The target is a winged helix-turn-helix domain-containing protein from Bacteroidota, possibly a single domain of it: METIRIDSDAGIIWQVINDNKDIKITDLKKQTKMEIKNIYLALGWLARENKVLFSERENELAISLIQ

The starting binder is a 126-residue nanobody: DVQLVESGGGLVQAGGSLRLSCAASGFTFDDHGMYWGRQAPGKGREWVSGINSSGRYTAYASSVKGRFTISRDNAKNTLYLQMNNLKPEDTALYYCVKPGPRPGGSYGGDDRDNYWGQGTQVTVSS

The site is mostly helical. The binder's CDR2 sets Asn52 and Ser53 against target Ser8, and Tyr57 against target Asp9, Met34 and Asn38. In CDR3, Tyr107 lies on target Ala10, Gly11, Trp14 and Leu46. Salt bridges join binder Asp31 to target Arg5, binder Arg56 to target Glu2 and Glu35, and binder Arg102 to target Glu49. All structures and binding changes here are computed, not measured.

The first mutant is p.Gly50Phe, which the model says greatly weakens the interface. Binder Gly50, in CDR2, only grazes target Ile12, and with phenylalanine there the complex cannot be placed reliably. There is probably too little room for a ring.

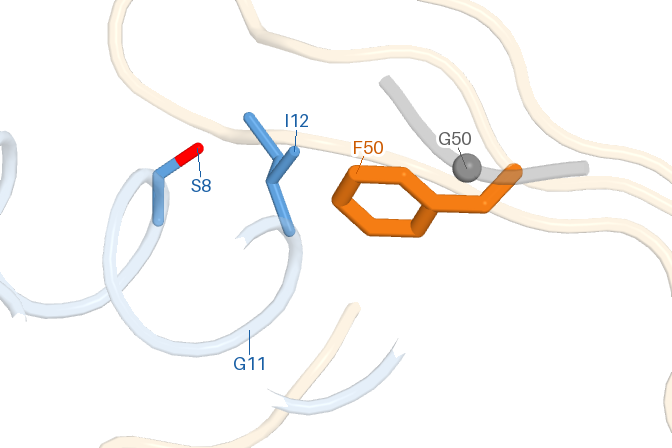
Binder p.Gly50Phe beside target Ser8, Gly11 and Ile12, with the old residue gray, the new one orange and the target's residues blue. These views use one predicted model apiece and draw its polar contacts as dashes; only those that persist from model to model count as bonds in the text.

Mutant p.Tyr107Met, assessed against the target, shows a large loss in predicted affinity. Binder Tyr107 covers a mostly nonpolar patch and hydrogen bonds to target Trp45. Methionine is hydrophobic but has neither ring nor hydroxyl, which may be why no convincing binding arrangement emerges.

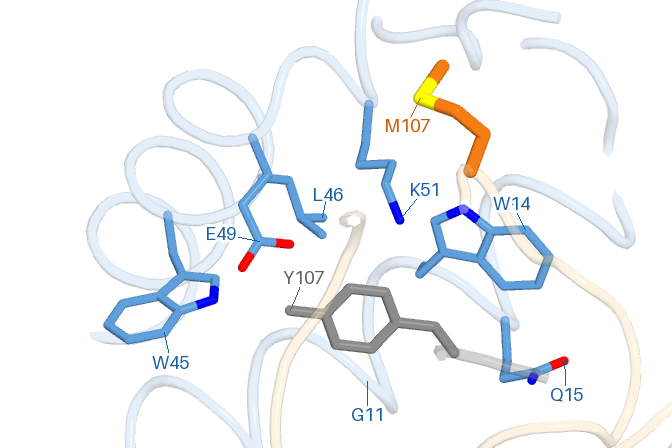
Binder p.Tyr107Met, laid onto the earlier design's pose, near target Trp14, Trp45 and Leu46.

With p.Asn52Gln/p.Ser54His, the binder's modelled hold loosens sharply. Binder Asn52 rests on target Ser8 and hydrogen bonds to Asp9, while binder Ser54 just reaches target Glu2. The mutant has no dependable pose. A longer amide might overshoot its partner, but either replacement could be responsible.

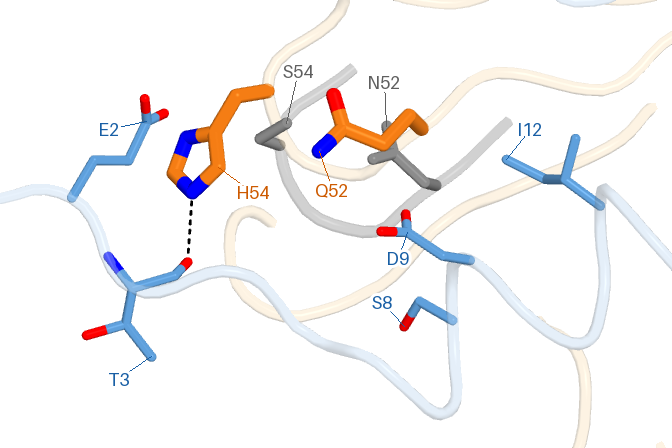
Binder p.Asn52Gln/p.Ser54His with target Glu2, Ser8 and Asp9.

The p.Gly109Leu/p.Arg112Pro mutant's predicted affinity increases. Binder Gly109 only brushes target Gln15, and neither Arg112 nor the two new residues touch the target steadily. Elsewhere, binder Pro103 takes over from Arg102 against target Trp45, and new hydrogen bonds link binder Asp31 and Arg102 to target Arg5 and Asp7, respectively. Binder Ser62 loses its backbone bond to target Asp19. Both replacements restrict the backbone, so they may act by shaping CDR3. This becomes the best design so far.

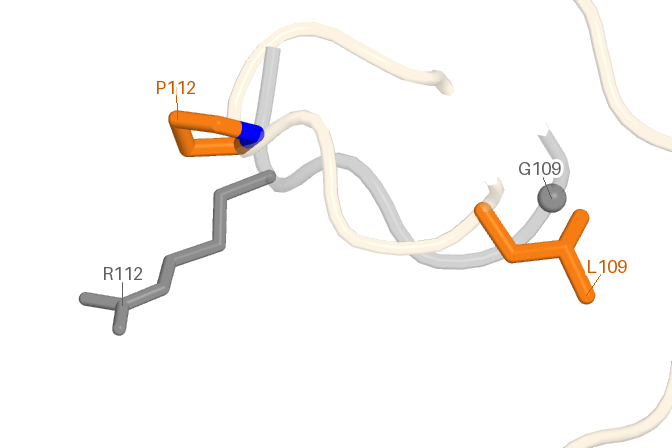
Binder p.Gly109Leu/p.Arg112Pro, with no target residue near enough to draw.

Compared with that design, p.Ser54Asp/p.Arg56Gly ranks lower for predicted binding. Target Glu2 loses both a hydrogen bond from binder Ser54 and a salt bridge from binder Arg56. The new aspartate hardly reaches target Arg5 and the glycine has no lasting contact, apparently too little compensation.

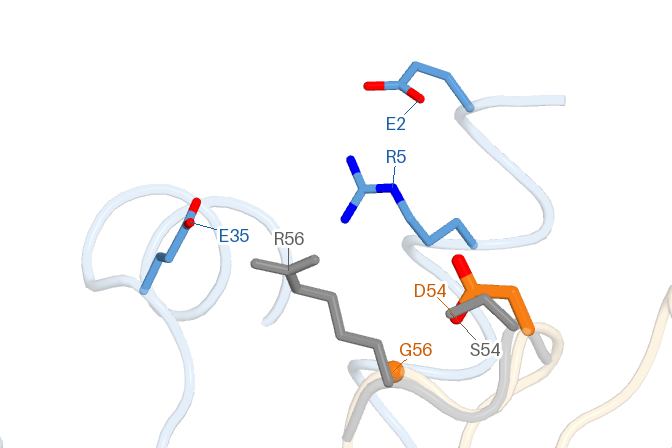
Binder p.Ser54Asp/p.Arg56Gly with target Glu2, Arg5 and Glu35.

The model says p.Asn52Ser weakens the interface severely. Serine only skims target Ser8, Asp9 and Ile12, giving up asparagine's hydrogen bond to Asp9. Neighboring binder Ser53 also loses a hydrogen bond to target Ser8. Polarity alone seems insufficient here without the reach to use it.

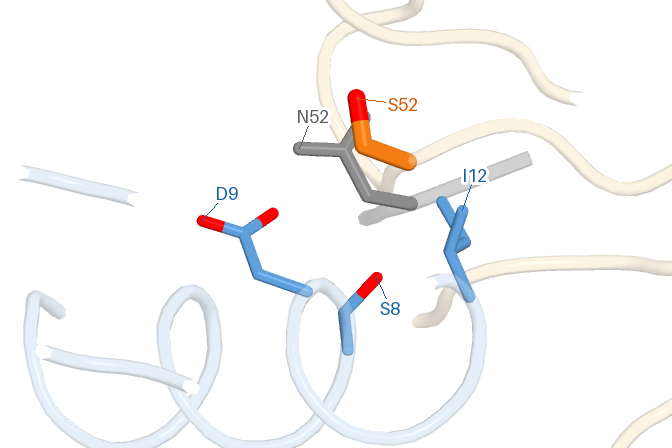
Binder p.Asn52Ser with target Ser8, Asp9 and Ile12.

Mutant p.Tyr107Ser shows a large loss in computed affinity. In the best design so far, binder Tyr107 also lies against target Glu49 and Lys51 and hydrogen bonds to both Trp45 and Glu49. Serine keeps only a faint contact with target Trp14, suggesting that a hydroxyl is of little use without the ring that positions it.

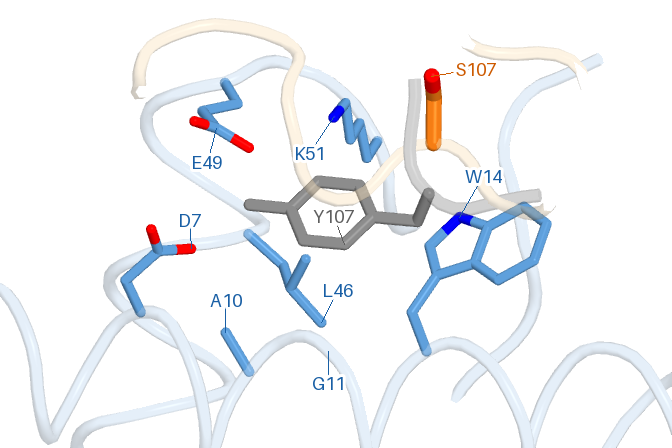
Binder p.Tyr107Ser with target Trp14, Leu46, Glu49 and Lys51.

With p.Thr58Phe, the predicted hold on the target is essentially unchanged. Either side chain at this CDR2 position merely brushes target Ile12 and Thr32, so the ring adds no real packing, and binder Tyr57 loses its packing against target Asn38. Threonine stays.

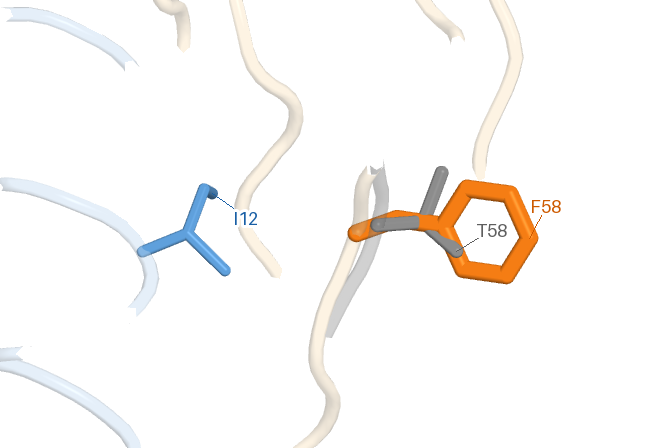
Binder p.Thr58Phe beside target Ile12.

The p.Ser54Ile mutant's expected affinity is roughly maintained. A hydrogen bond to target Glu2 gives way to packing against target Arg5, and binder Arg102 loses its bond to the backbone of target Asp7. The exchanges seem to balance, and the replacement is not kept.

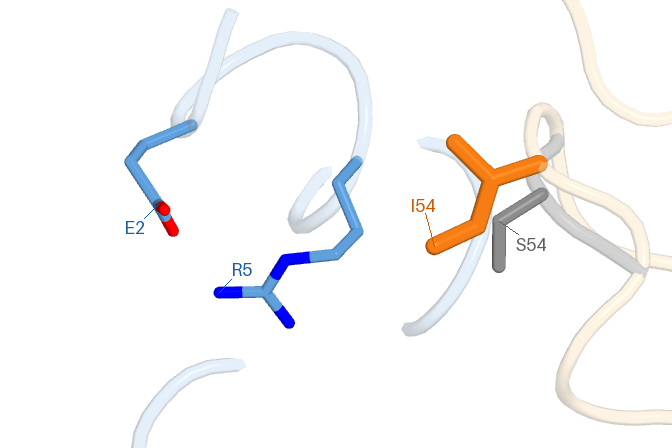
Binder p.Ser54Ile with target Glu2 and Arg5.

Set against the best design so far, p.Tyr107Arg ranks far lower for predicted binding. No trustworthy pose remains. A flexible, charged side chain probably suits the nonpolar surface around target Trp14 and Leu46 poorly, even with target Glu49 nearby.

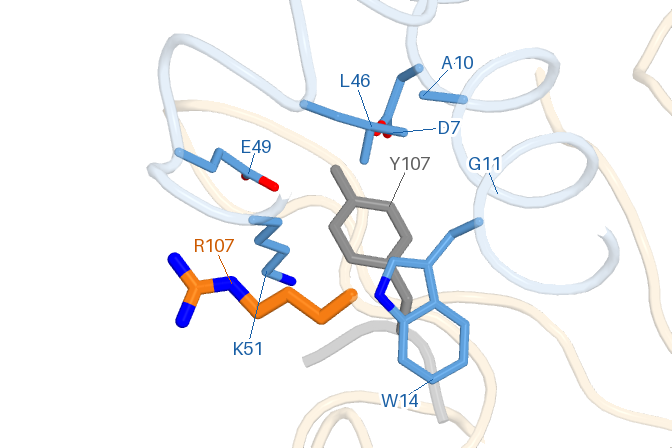
Binder p.Tyr107Arg with target Trp14, Leu46 and Glu49.

According to the model, p.Gly50Phe/p.Tyr57Ser/p.Tyr107Phe greatly weakens the interface. The binder loses the ring that meets target Met34 and Asn38, along with the hydroxyl suited to bonding target Trp45 and Glu49, and its placement becomes uncertain. Since p.Gly50Phe is damaging alone, this says little about either tyrosine replacement.

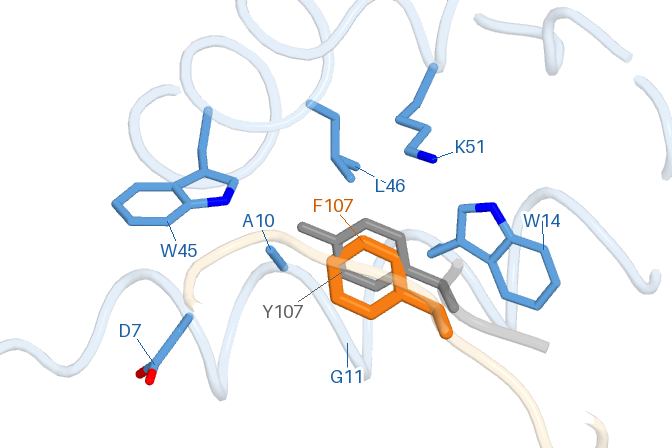
Binder p.Tyr107Phe with target Trp14, Trp45 and Leu46.

Mutant p.Tyr57His brings a gain in predicted affinity. Histidine keeps the packing against target Met34 and Asn38 but hydrogen bonds to target Asp9 instead of Asn38. Its smaller ring may place a donor well for that carboxylate. Binder Tyr35 also settles against target Gln15, and binder Ser62 regains its bond to target Asp19. His57 is carried forward with Leu109 and Pro112.

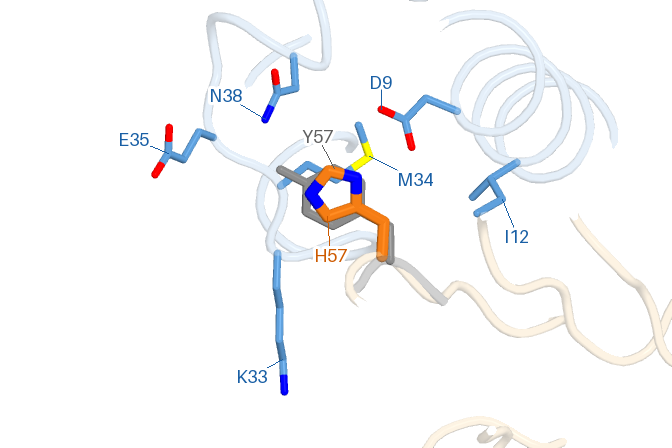
Binder p.Tyr57His with target Asp9, Met34 and Asn38.

With p.Asn52Asp/p.Pro103Trp/p.Tyr107Phe, the modelled hold loosens drastically, and no reliable complex forms. The mutant puts a negative charge near target Asp9, enlarges a residue lying against target Trp45 and Glu49, and removes binder Tyr107's hydroxyl. Any of these could contribute.

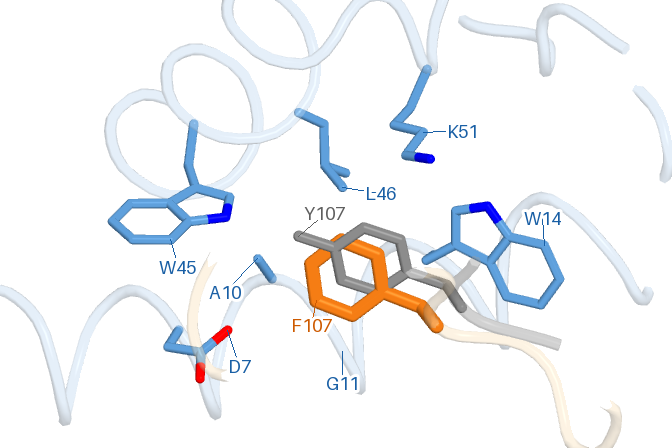
Binder p.Tyr107Phe with target Ala10, Gly11, Trp14 and Trp45.

The p.Gly50Ser/p.Ser54Asp/p.Arg56Ala mutant's computed affinity increases. Binder Ser50 lightly touches target Ile12 and Gln15, apparently fitting where phenylalanine does not, and framework Trp47 gains packing against target Asp19. Binder Asp54 grazes target Arg5, while Ala56 makes no stable contact. In the preceding best design, binder Ser54 and Arg56 hardly engage target Glu2, so replacing them may cost less than it did earlier. No single replacement can be credited, and all three are kept.

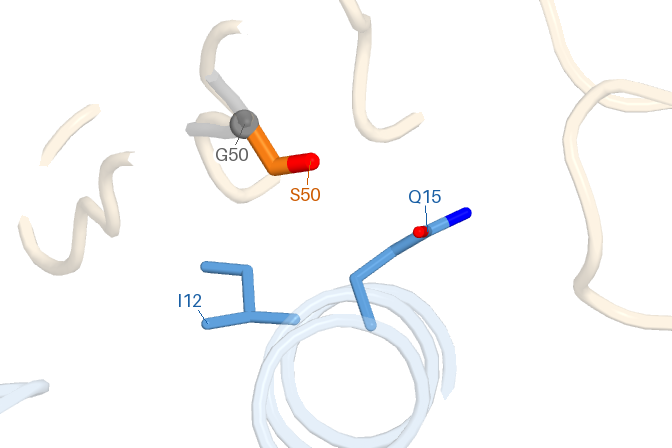
Binder p.Gly50Ser with target Ile12 and Gln15.

Benchmarked against this new design, p.Asn52Asp ranks far lower for predicted binding. Aspartate still packs against target Ser8 and even forms a salt bridge with target Arg5. However, it cannot donate asparagine's hydrogen bond to target Asp9 and sets a like charge beside it, the likely cause of the loss. Binder Ser53 also gives up a hydrogen bond to target Ser8.

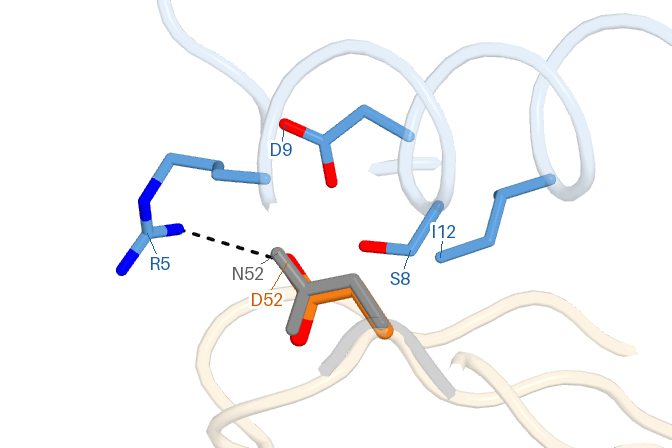
Binder p.Asn52Asp with target Arg5, Ser8, Asp9 and Ile12.

The model says p.Asp30Trp/p.Arg102Ala/p.Gly108Leu weakens the interface. Binder Trp30, like the aspartate, only skims target Ile4. Binder Leu108 gains packing against target Trp14, but Ala102 forfeits the salt bridge that arginine now makes with target Asp7. That loss plausibly dominates, though it is not tested alone.

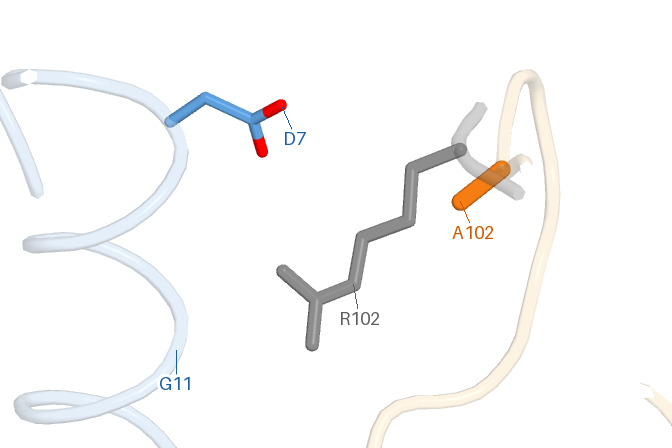
Binder p.Arg102Ala with target Asp7 and Gly11.

Mutant p.Pro103Tyr/p.Tyr107Leu shows a loss in expected affinity. Binder Leu107 retains packing against target Gly11 and a backbone bond to target Gln15, but sheds the tyrosine's wider packing and its bonds to target Trp45 and Glu49. Binder Tyr103 only brushes those two residues and seems not to make up the difference.

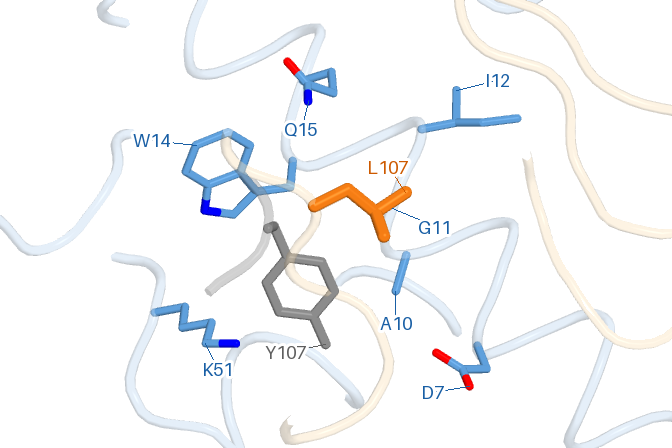
Binder p.Tyr107Leu with target Gly11, Trp14 and Gln15.

With p.Tyr35His, the binder's predicted hold tightens. This CDR1 position is marginal either way, with tyrosine grazing target Gly11 and histidine target Gln15, so its own contacts do not explain the gain. The smaller ring may let its neighbors settle: binder Trp47 now meets target Val16, binder Ser50 packs against target Ile12, and binder Ser62 again bonds to target Asp19, although binder His57 loses some packing against target Asp9. The replacement is kept.

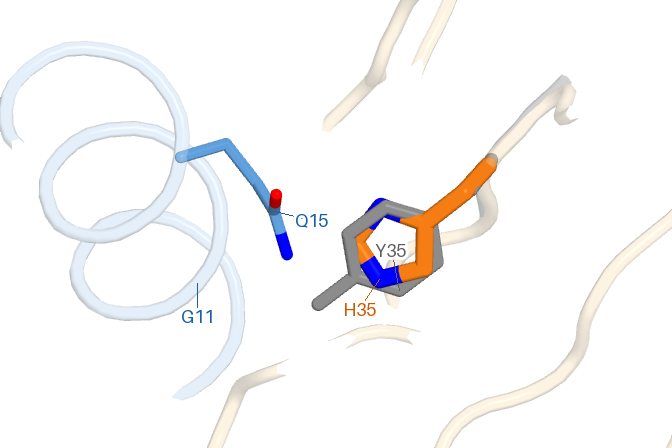
Binder p.Tyr35His with target Gly11 and Gln15.

The best design overall carries p.Tyr35His/p.Gly50Ser/p.Ser54Asp/p.Arg56Ala/p.Tyr57His/p.Gly109Leu/p.Arg112Pro. It ranks far above the start for predicted binding, and its interface is modelled with confidence.

Its sequence is: DVQLVESGGGLVQAGGSLRLSCAASGFTFDDHGMHWGRQAPGKGREWVSSINSDGAHTAYASSVKGRFTISRDNAKNTLYLQMNNLKPEDTALYYCVKPGPRPGGSYGLDDPDNYWGQGTQVTVSS

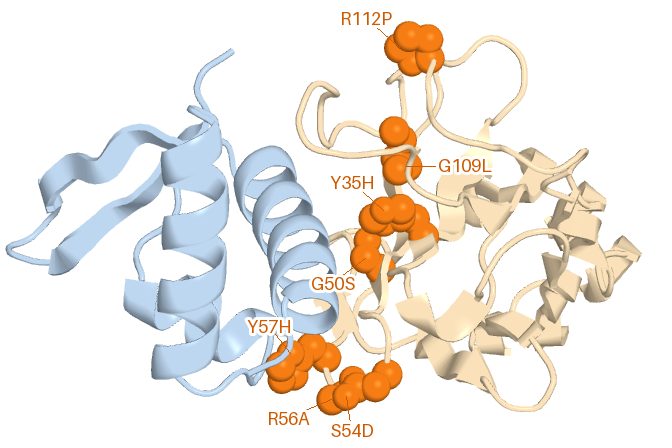
The whole final complex, with the target pale blue, the binder pale orange and side chains that differ from the start as orange spheres.

Against this target, the predictions favor two binder anchors above all. Tyr107 supplies a ring for the patch around target Ala10, Gly11, Trp14 and Leu46, plus hydrogen bonds to target Trp45 and Glu49. Methionine, serine and arginine each fare far worse, while phenylalanine and leucine appear only in losing combinations. Binder Asn52 supplies a neutral donor that reaches target Asp9, and shortening it or making it acidic is strongly disfavored.

Around these anchors, the predictions favor histidine at binder position 57, bonding to target Asp9 and resting on Met34 and Asn38. They also favor a small residue at binder position 50, avoiding a bulky ring, and histidine over tyrosine at 35, with framework Trp47 lying across target Gln15, Val16 and Asp19. Binder Arg102 and Asp54 finish in salt bridges with target Asp7 and Arg5, respectively. The arginine appears worth keeping, whereas binder positions 54 and 58 tolerate change, and Arg56 seems dispensable once it no longer pairs with target Glu2. Binder Leu109 and Pro112 are favored as a pair, probably for how they shape CDR3, since neither makes steady contact with the target.